Target, putative biofilm stress and motility protein A from Enterobacteriaceae: MKSTTLLALVFFSTLSLSVQAAQQIDQEQAAQRQSVGVVSVSNQSGSLDDVVRALDSKATKAGASYFRIVSAGTPADSSHWRGSAEIYR

Starting binder, a nanobody of 115 residues: QVQLQESGGGLVQAGGSLRLSCAASGSISSADDVTWYRQAPGKQREWVATMSRSGYPVYASSVEGRFTLSRDNAKNTVYLQMNSLKPEDTAVYYCNLHRGGKQYWGQGTQVTVSS

Predicted starting complex, target first:
């Protein structure tokens, strides 16, 4: 009697999905894109550059390829920023 | 401490242009965000545009394509070129410098756009 042992090799391929950071674009560049929503930050410490980075992160996590800053500022003389960005595919 | 002085405001007809200046008494450094805000009577102060510390201009959507920031490091001055002005651009424009969690404000310059 022949005994055949079938070894099933389970390849655990970890597909590393590289999430590309969303690219900041201007109004002219955005005119050719489809808007897919808005992301915002509040109570952001630091500078406008920190606001831009935070909005980029949120756009990226939302699966957008592009974002455009539409508003920003420090409300009520706060040392903290708020901002919003439209996001695009 | 930094003192800021705006200039260049005035009365202009719709479609016209003005250039605002924000001159600093101390140096404007790579640690500073320089912002223009505006406030119309009875309204909340509105963000207009920021020259980020990295030298990177960012604009409110209501002014993008019409307003342009620039900086003259030798004069410690930031400019706001305002083109295609509309009556809704009428406001007192304030320069703001944000450095290390502190803000410094100018006294404001009036811009009036008549139709």
């Amino acid at each position: 009697m022949k005994s055949t042992t079938l070894l099933a090799l389970v390849f655990f391929s970890t597909l590393s999905l590289s999430v590309q950071a969303a690219q900041q674009i201007d109004q002219e560049q955005a005119a050719q894109r489809q808007s897919v929503g808005v992301v915002s930050v509040s109570n952001q410490s630091g500078s406008l550059d920190d606001v831009v980075r935070a909005l980029d992160s949120k756009a990226t996590k939302a699966g957008a390829s592009y974002f455009r800053i539409v508003s920003a500022g420090t409300p009520a003389d706060s040392s903290h920023w708020r901002g919003s960005a439209e996001i695009y595919r | 401490q930094v003192q800021l002085q705006e200039s260049g405001g005035g009365l202009v007809q719709a479609g016209g242009s003005l250039r605002l200046s924000c001159a600093a008494s101390g140096s404007i450094s790579s640690a500073d965000d320089v912002t223009w805000y505006r406030q119309a009577p009875g309204k909340q102060r509105e963000w207009v545009a920021t020259m980020s510390r990295s030298g990177y201009p960012v604009y409110a959507s209501s002014v993008e394509g019409r307003f342009t920031l620039s900086r003259d490091n030798a004069k410690n001055t930031v400019y706001l070129q305002m083109n295609s002005l509309k009556p809704e651009d009428t406001a007192v424009y304030y320069c703001n410098l944000h450095r290390g969690g502190k803000q410094y404000w100018g006294q404001g310059t009036q811009v009036t756009v008549s139709s």

The site on the target spans a helix bearing L48 and D49, the loop just before it with S47, strand residues I69, A72 and G73, and a loop that includes T74 and W81. The nanobody meets it with its framework and its three binding loops, CDR1 to CDR3. Numbering runs sequentially along each chain and follows no antibody scheme. All structures and binding changes here come from a computational model judging predicted interfaces, and none is measured.

## Trial 1: position 53

Is R to H at binder position 53 neutral for predicted binding?

Prediction: No, it is detrimental. In CDR2, arginine lies against target S47 and hydrogen-bonds to it. Histidine keeps that bond, adds one to target D49 and shifts its packing there. These contacts do not readily explain the loss. R53 stays.

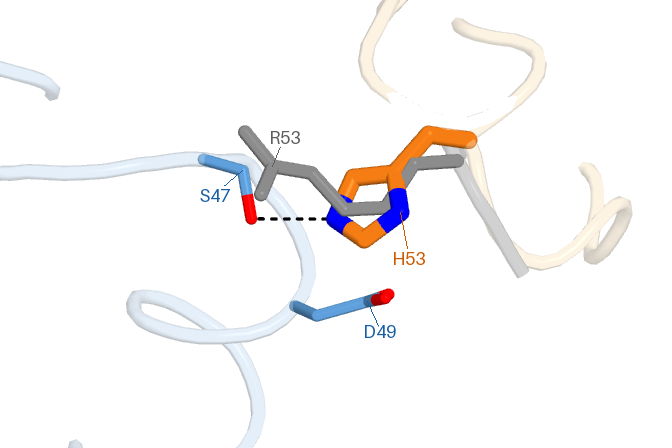
R to H at position 53, with the old side chain gray, the new one orange, and target S47 and D49 blue. In every panel, a dashed line is a polar contact in that particular model; the description keeps to bonds found in a majority of the models.

## Trial 2: positions 33 and 53

Should we expect the target to be bound less tightly after D to A at position 33 and R to L at position 53?

Prediction: Yes, far less tightly. D33, in CDR1, touches target S47, L48 and W81 and hydrogen-bonds to the L48 backbone. Both replacements remove hydrogen-bonding groups, and the variant cannot be placed reliably on the target. Either could be responsible, and neither is kept.

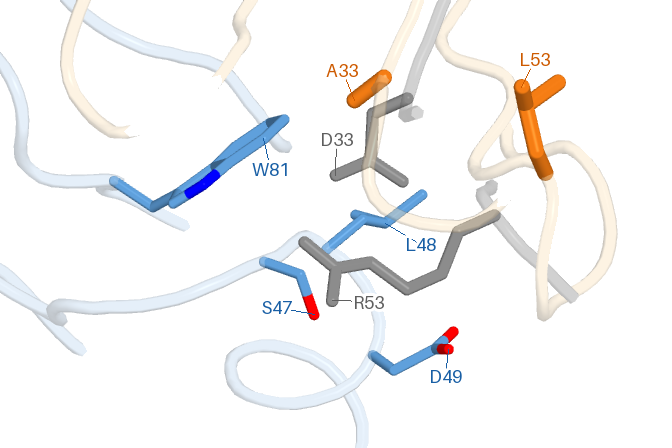
D to A at position 33 and R to L at position 53, with target S47, L48, D49 and W81.

## Trial 3: position 58

With V to I at position 58, does the modelled variant bind less or more avidly than the working design, our best so far?

Prediction: Less avidly. Both side chains reach from CDR2 to the hydrophobic target residues L48 and I69. Isoleucine adds a carbon without finding a new partner, but the contacts leave the penalty unexplained. The replacement is dropped.

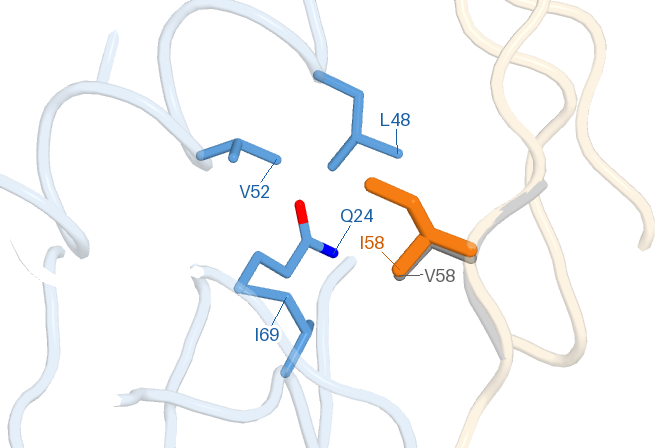
V to I at position 58, with target Q24, L48, V52 and I69.

## Trial 4: positions 53 and 98

Going by predicted binding, would we regret ordering R to L at position 53 with H to Y at position 98?

Prediction: Probably; binding gets much worse. H98, in CDR3, rests against target W81 and hydrogen-bonds to it. No dependable complex emerges for the variant. Leucine cannot keep arginine's bond to target S47, and tyrosine may fit poorly, but neither is tested alone. Both are discarded.

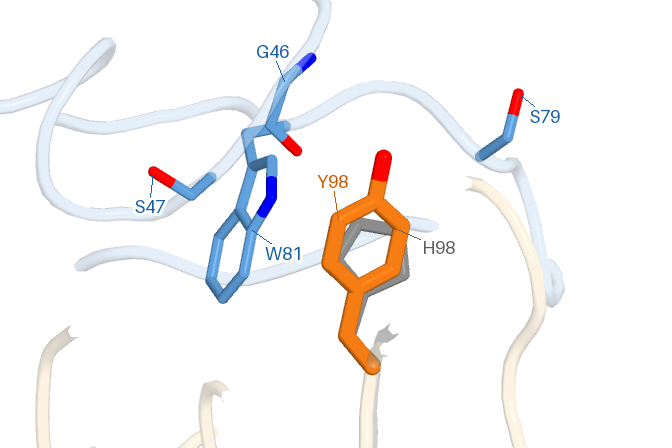
H to Y at position 98, with the variant laid onto the earlier design's pose near target G46, S47, S79 and W81.

## Trial 5: position 58

Is V to L at position 58 a neutral change as far as computed binding goes?

Prediction: No, it is detrimental. Leucine retains valine's partners, target L48 and I69. Elsewhere, binder W47 loses touch with target G73, and binder S61 loses its backbone hydrogen bond to target V70. The different branching may nudge the framework away from the target. Valine remains.

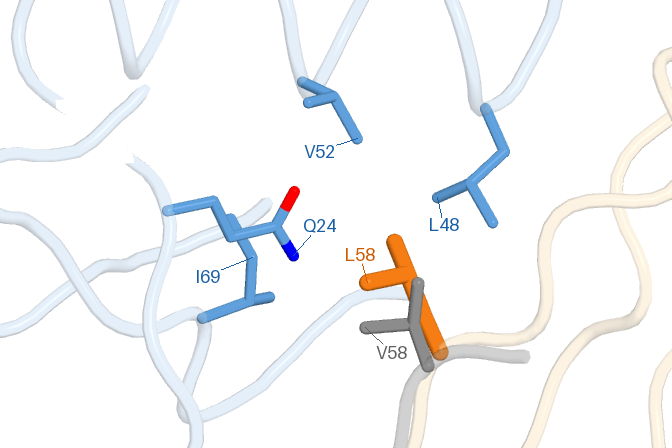
V to L at position 58, with target Q24, L48, V52 and I69.

## Trial 6: positions 50 and 56

Will the modelled grip loosen after T to F at position 50 and Y to N at position 56?

Prediction: Yes, greatly. In the working design's CDR2, T50 sits against target L48, while Y56 only grazes target Q24. The variant has no trustworthy placement. Phenylalanine might crowd L48, or the tyrosine ring might be missed; this trial cannot separate the two. Neither goes forward.

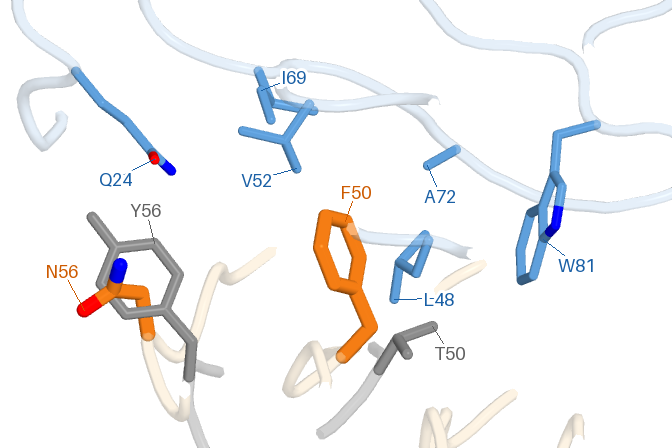
T to F at position 50 and Y to N at position 56, with target Q24, L48, V52, I69, A72 and W81.

## Trial 7: position 52

Would you expect S to I at position 52 to make the nanobody bind less or more avidly?

Prediction: Far less avidly. This small CDR2 serine touches target L48 and hydrogen-bonds to target D49. With isoleucine, the model cannot settle on a complex, plausibly because a bulky hydrocarbon replaces a hydroxyl beside a charged group. S52 stays.

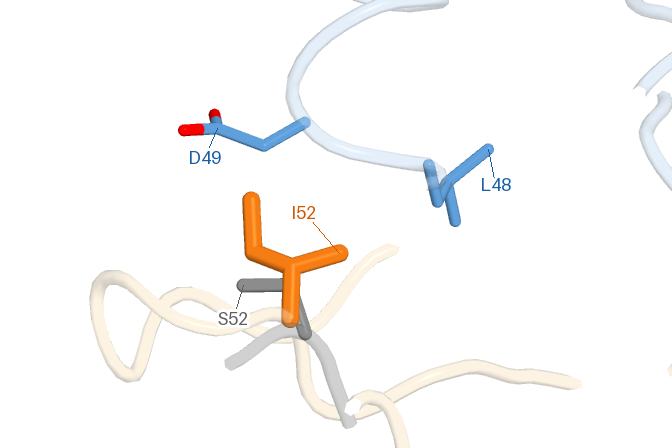
S to I at position 52, with target L48 and D49.

## Trial 8: position 103

Is Q to K at position 103 something we would regret ordering, judging by computed binding?

Prediction: No, it improves binding. This CDR3 glutamine hydrogen-bonds to target T74 and the backbone of target S78. Lysine keeps only the latter bond, and the binder shifts. Framework Y37 gains contact with target P75 and A76, and framework R45 also meets A76. In exchange, Y37 gives up target G73 and a hydrogen bond to T74, and binder D33 leaves target W81.

The gain may come from this new seating against the target loop. K103 enters the working design.

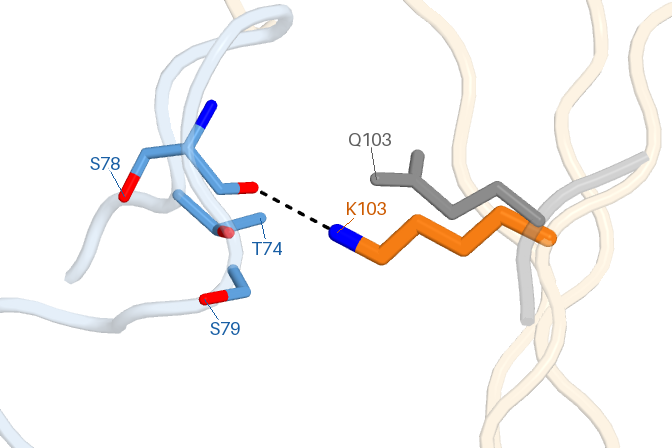
Q to K at position 103, with the old binder laid onto the new pose near target T74, S78 and S79.

## Trial 9: position 33

Does D to W at position 33 leave predicted binding unchanged?

Prediction: No, it is highly detrimental. Aspartate still nestles against target S47 and L48, bonded to the L48 backbone. Tryptophan is much larger and cannot accept a hydrogen bond as a carboxylate does, which may be why no credible complex appears. D33 is retained.

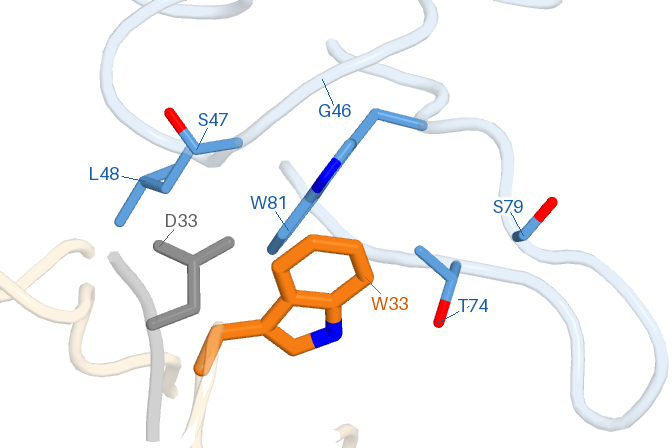
D to W at position 33, with target G46, S47, L48, T74, S79 and W81.

## Trial 10: position 33

Is the target expected to be bound less tightly after D to E at position 33?

Prediction: Yes, far less tightly. Glutamate preserves the charge and adds just one methylene, yet the binder's placement becomes uncertain. Charge alone therefore seems insufficient: the bond to the backbone of target L48 probably depends on aspartate's shorter reach. Aspartate stays.

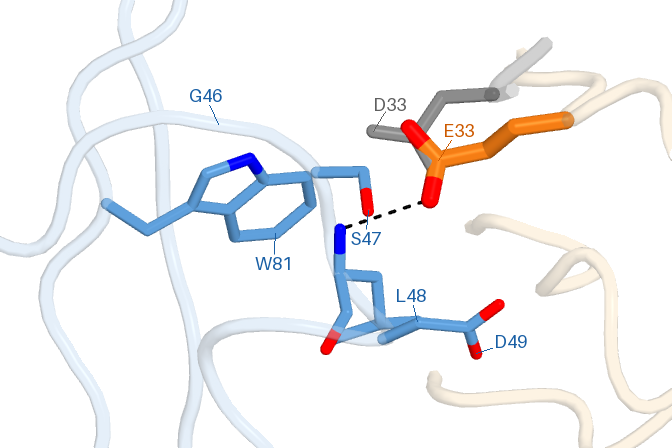
D to E at position 33, with target G46, S47, L48, D49 and W81.

## Trial 11: positions 57 and 58

With P to T at position 57 and V to I at position 58, is the variant predicted to bind less or more avidly than the working design?

Prediction: More avidly. Neither proline nor threonine at CDR2 position 57 makes lasting contact with the target. V58 by now touches target L48, A72 and W81, and isoleucine exchanges W81 for I69.

Recall that isoleucine alone is unfavorable in trial 3. Removing proline may let the backbone accommodate it, or the shifted pose may suit it better, so neither replacement can take sole credit. Both are carried forward.

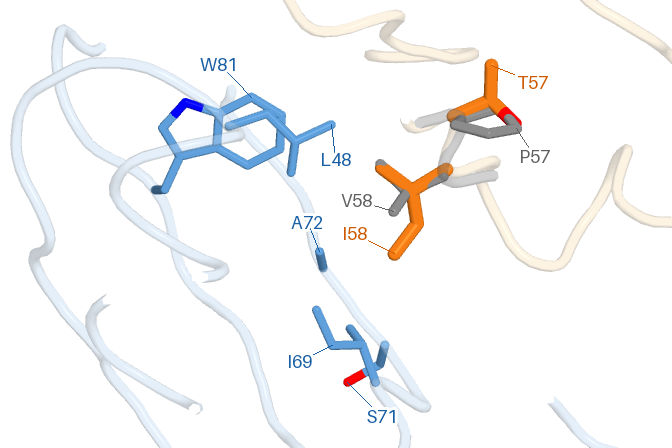
P to T at position 57 and V to I at position 58, with target L48, I69, S71, A72 and W81.

## Trial 12: position 56

Would the binding prediction make us regret ordering Y to W at position 56?

Prediction: Probably; binding gets worse. Binder Y56 now hydrogen-bonds to target Q24 and lies against it and target L48, V52 and I69. Tryptophan loses the bond and the I69 contact, although binder I58 picks up target W81. A ring tipped with a hydroxyl seems better matched to this hydrophobic patch with its polar edge. Y56 stays.

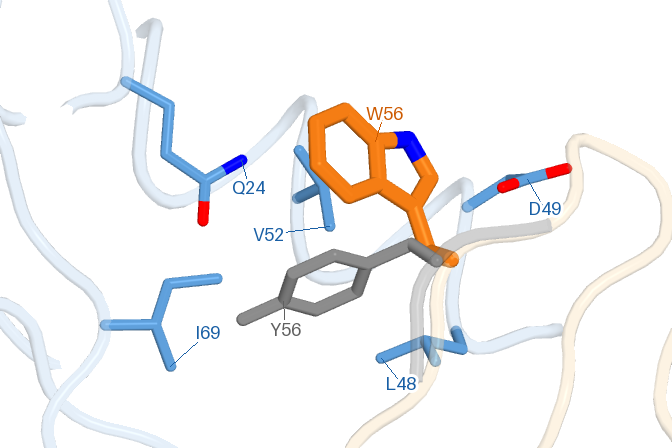
Y to W at position 56, with target Q24, L48, D49, V52 and I69.

## Trial 13: position 54

Is S to F at position 54 neutral for modelled binding?

Prediction: No, it is strongly detrimental. This CDR2 serine hydrogen-bonds to target D49 through both backbone and side chain. Phenylalanine merely leans on D49, and binder Y37 loses contact with target P75. Covering a carboxylate while removing its polar partners is probably costly. Serine is kept.

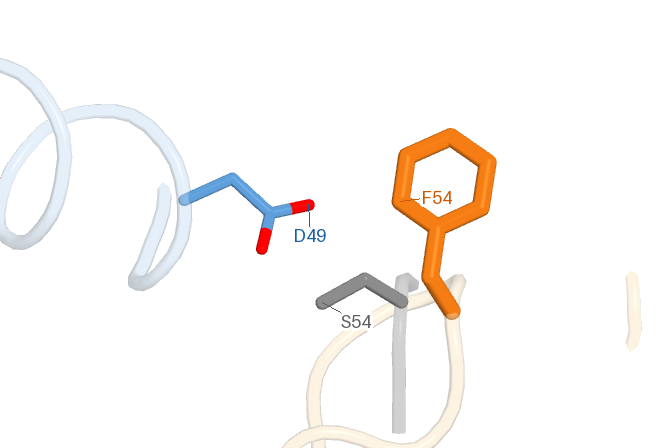
S to F at position 54, with target D49.

## Trial 14: position 98

Will the target be held less tightly in the model after H to F at position 98?

Prediction: No, more tightly. In the working design, H98 touches target G46 and no longer bonds to target W81. Phenylalanine covers both G46 and target S47. With no hydrogen bond to the target left to sacrifice, a somewhat larger, nonpolar ring may simply fit this loop better. F98 joins the working design.

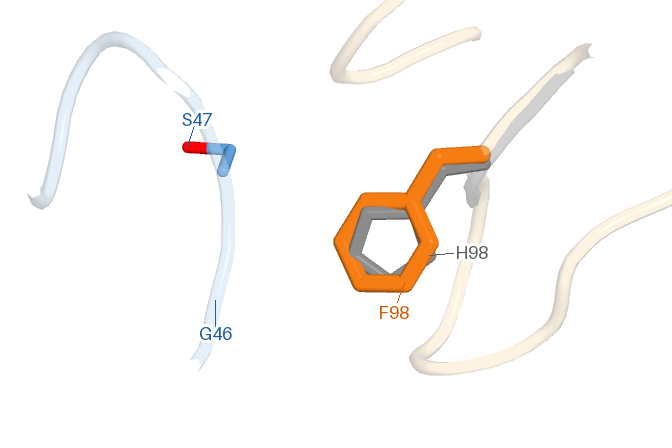
H to F at position 98, with target G46 and S47.

## Trial 15: position 33

Does D to F at position 33 give a nanobody expected to bind less or more avidly?

Prediction: Far less avidly. Aspartate's contacts with target S47 and L48 give way to an unreliable placement. Phenylalanine cannot reproduce the hydrogen bond to the L48 backbone, and the result fits a need for a short, polar acceptor here. D33 remains.

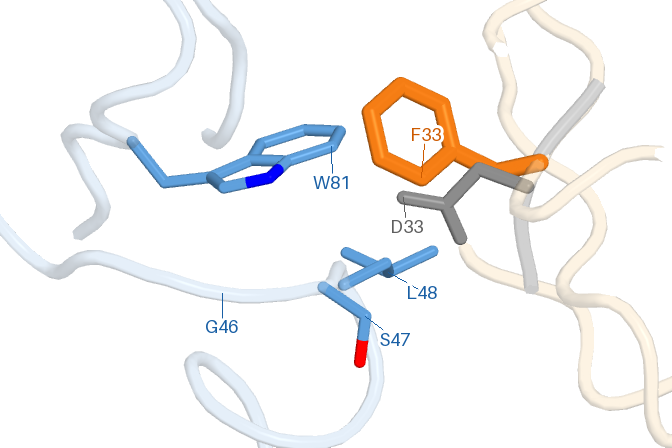
D to F at position 33, with target G46, S47, L48 and W81.

## Trial 16: positions 56 and 103

On computed binding, would we regret ordering Y to T at position 56 with K to E at position 103?

Prediction: Probably; binding gets far worse. Threonine gives up tyrosine's bond to target Q24 and its hydrophobic contacts, only brushing target L48 and D49. K103 by now bonds to the backbone of target P75 and S78, whereas glutamate bonds to target T74.

The binder shifts, and its Y37 loses its packing against target T74, P75 and A76. Binder D33 and W47 gain contact with target W81 and S71 respectively, but binder E64 approaches the like-charged target D26. Either replacement could drive the loss, and neither is kept.

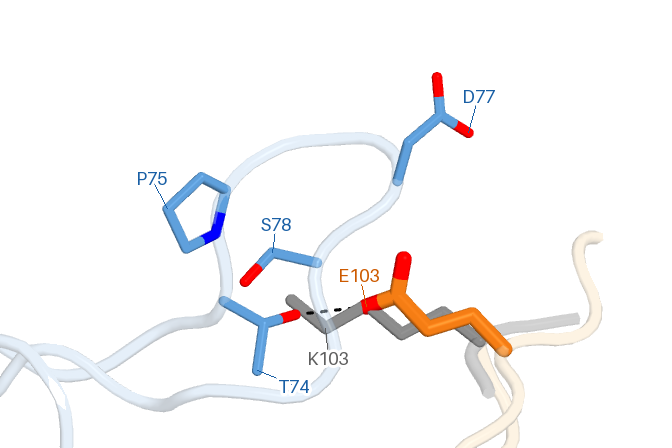
K to E at position 103, with the old binder laid onto the new pose near target T74, P75, D77 and S78.

## What the target wants

The best design overall is the one from trial 14: QVQLQESGGGLVQAGGSLRLSCAASGSISSADDVTWYRQAPGKQREWVATMSRSGYTIYASSVEGRFTLSRDNAKNTVYLQMNSLKPEDTAVYYCNLFRGGKKYWGQGTQVTVSS

It carries P to T at position 57, V to I at position 58, H to F at position 98 and Q to K at position 103. Its interface is confidently modelled, and its predicted binding is far better than the starting nanobody's.

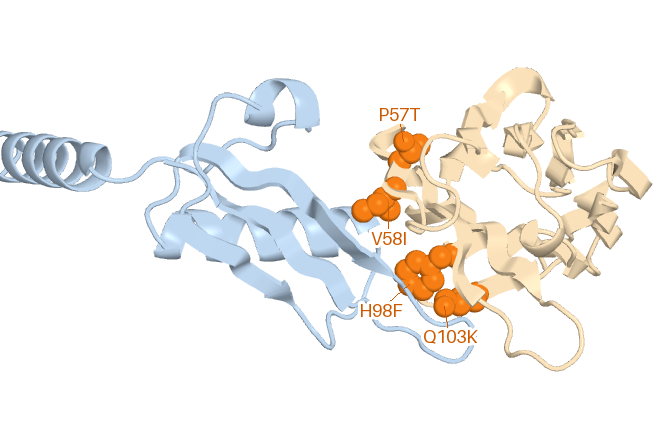
The final complex, with the target pale blue, the binder pale orange and the side chains that differ from the start as orange spheres.

The predictions favor small polar side chains at the start of the target helix: binder D33 for the backbone of target L48, and binder S52 and S54 for target D49. They favor surrounding L48 with binder T50, Y56 and I58, the tyrosine also bonding to target Q24. I58 is supported only alongside T57, in a design carrying K103.

In CDR3, they favor phenylalanine at position 98 against target G46 and S47, and lysine at position 103 to donate hydrogen bonds to the backbone of target P75 and S78. Framework Y37, R45, W47 and W105 together cover target A72 to A76, though no trial varies them.

They argue against changing D33, even to glutamate, against bulky hydrophobic residues at positions 52 and 54, and against tryptophan at position 56. They also suggest that a replacement rejected in one setting can deserve another look once its neighbors or the pose have changed.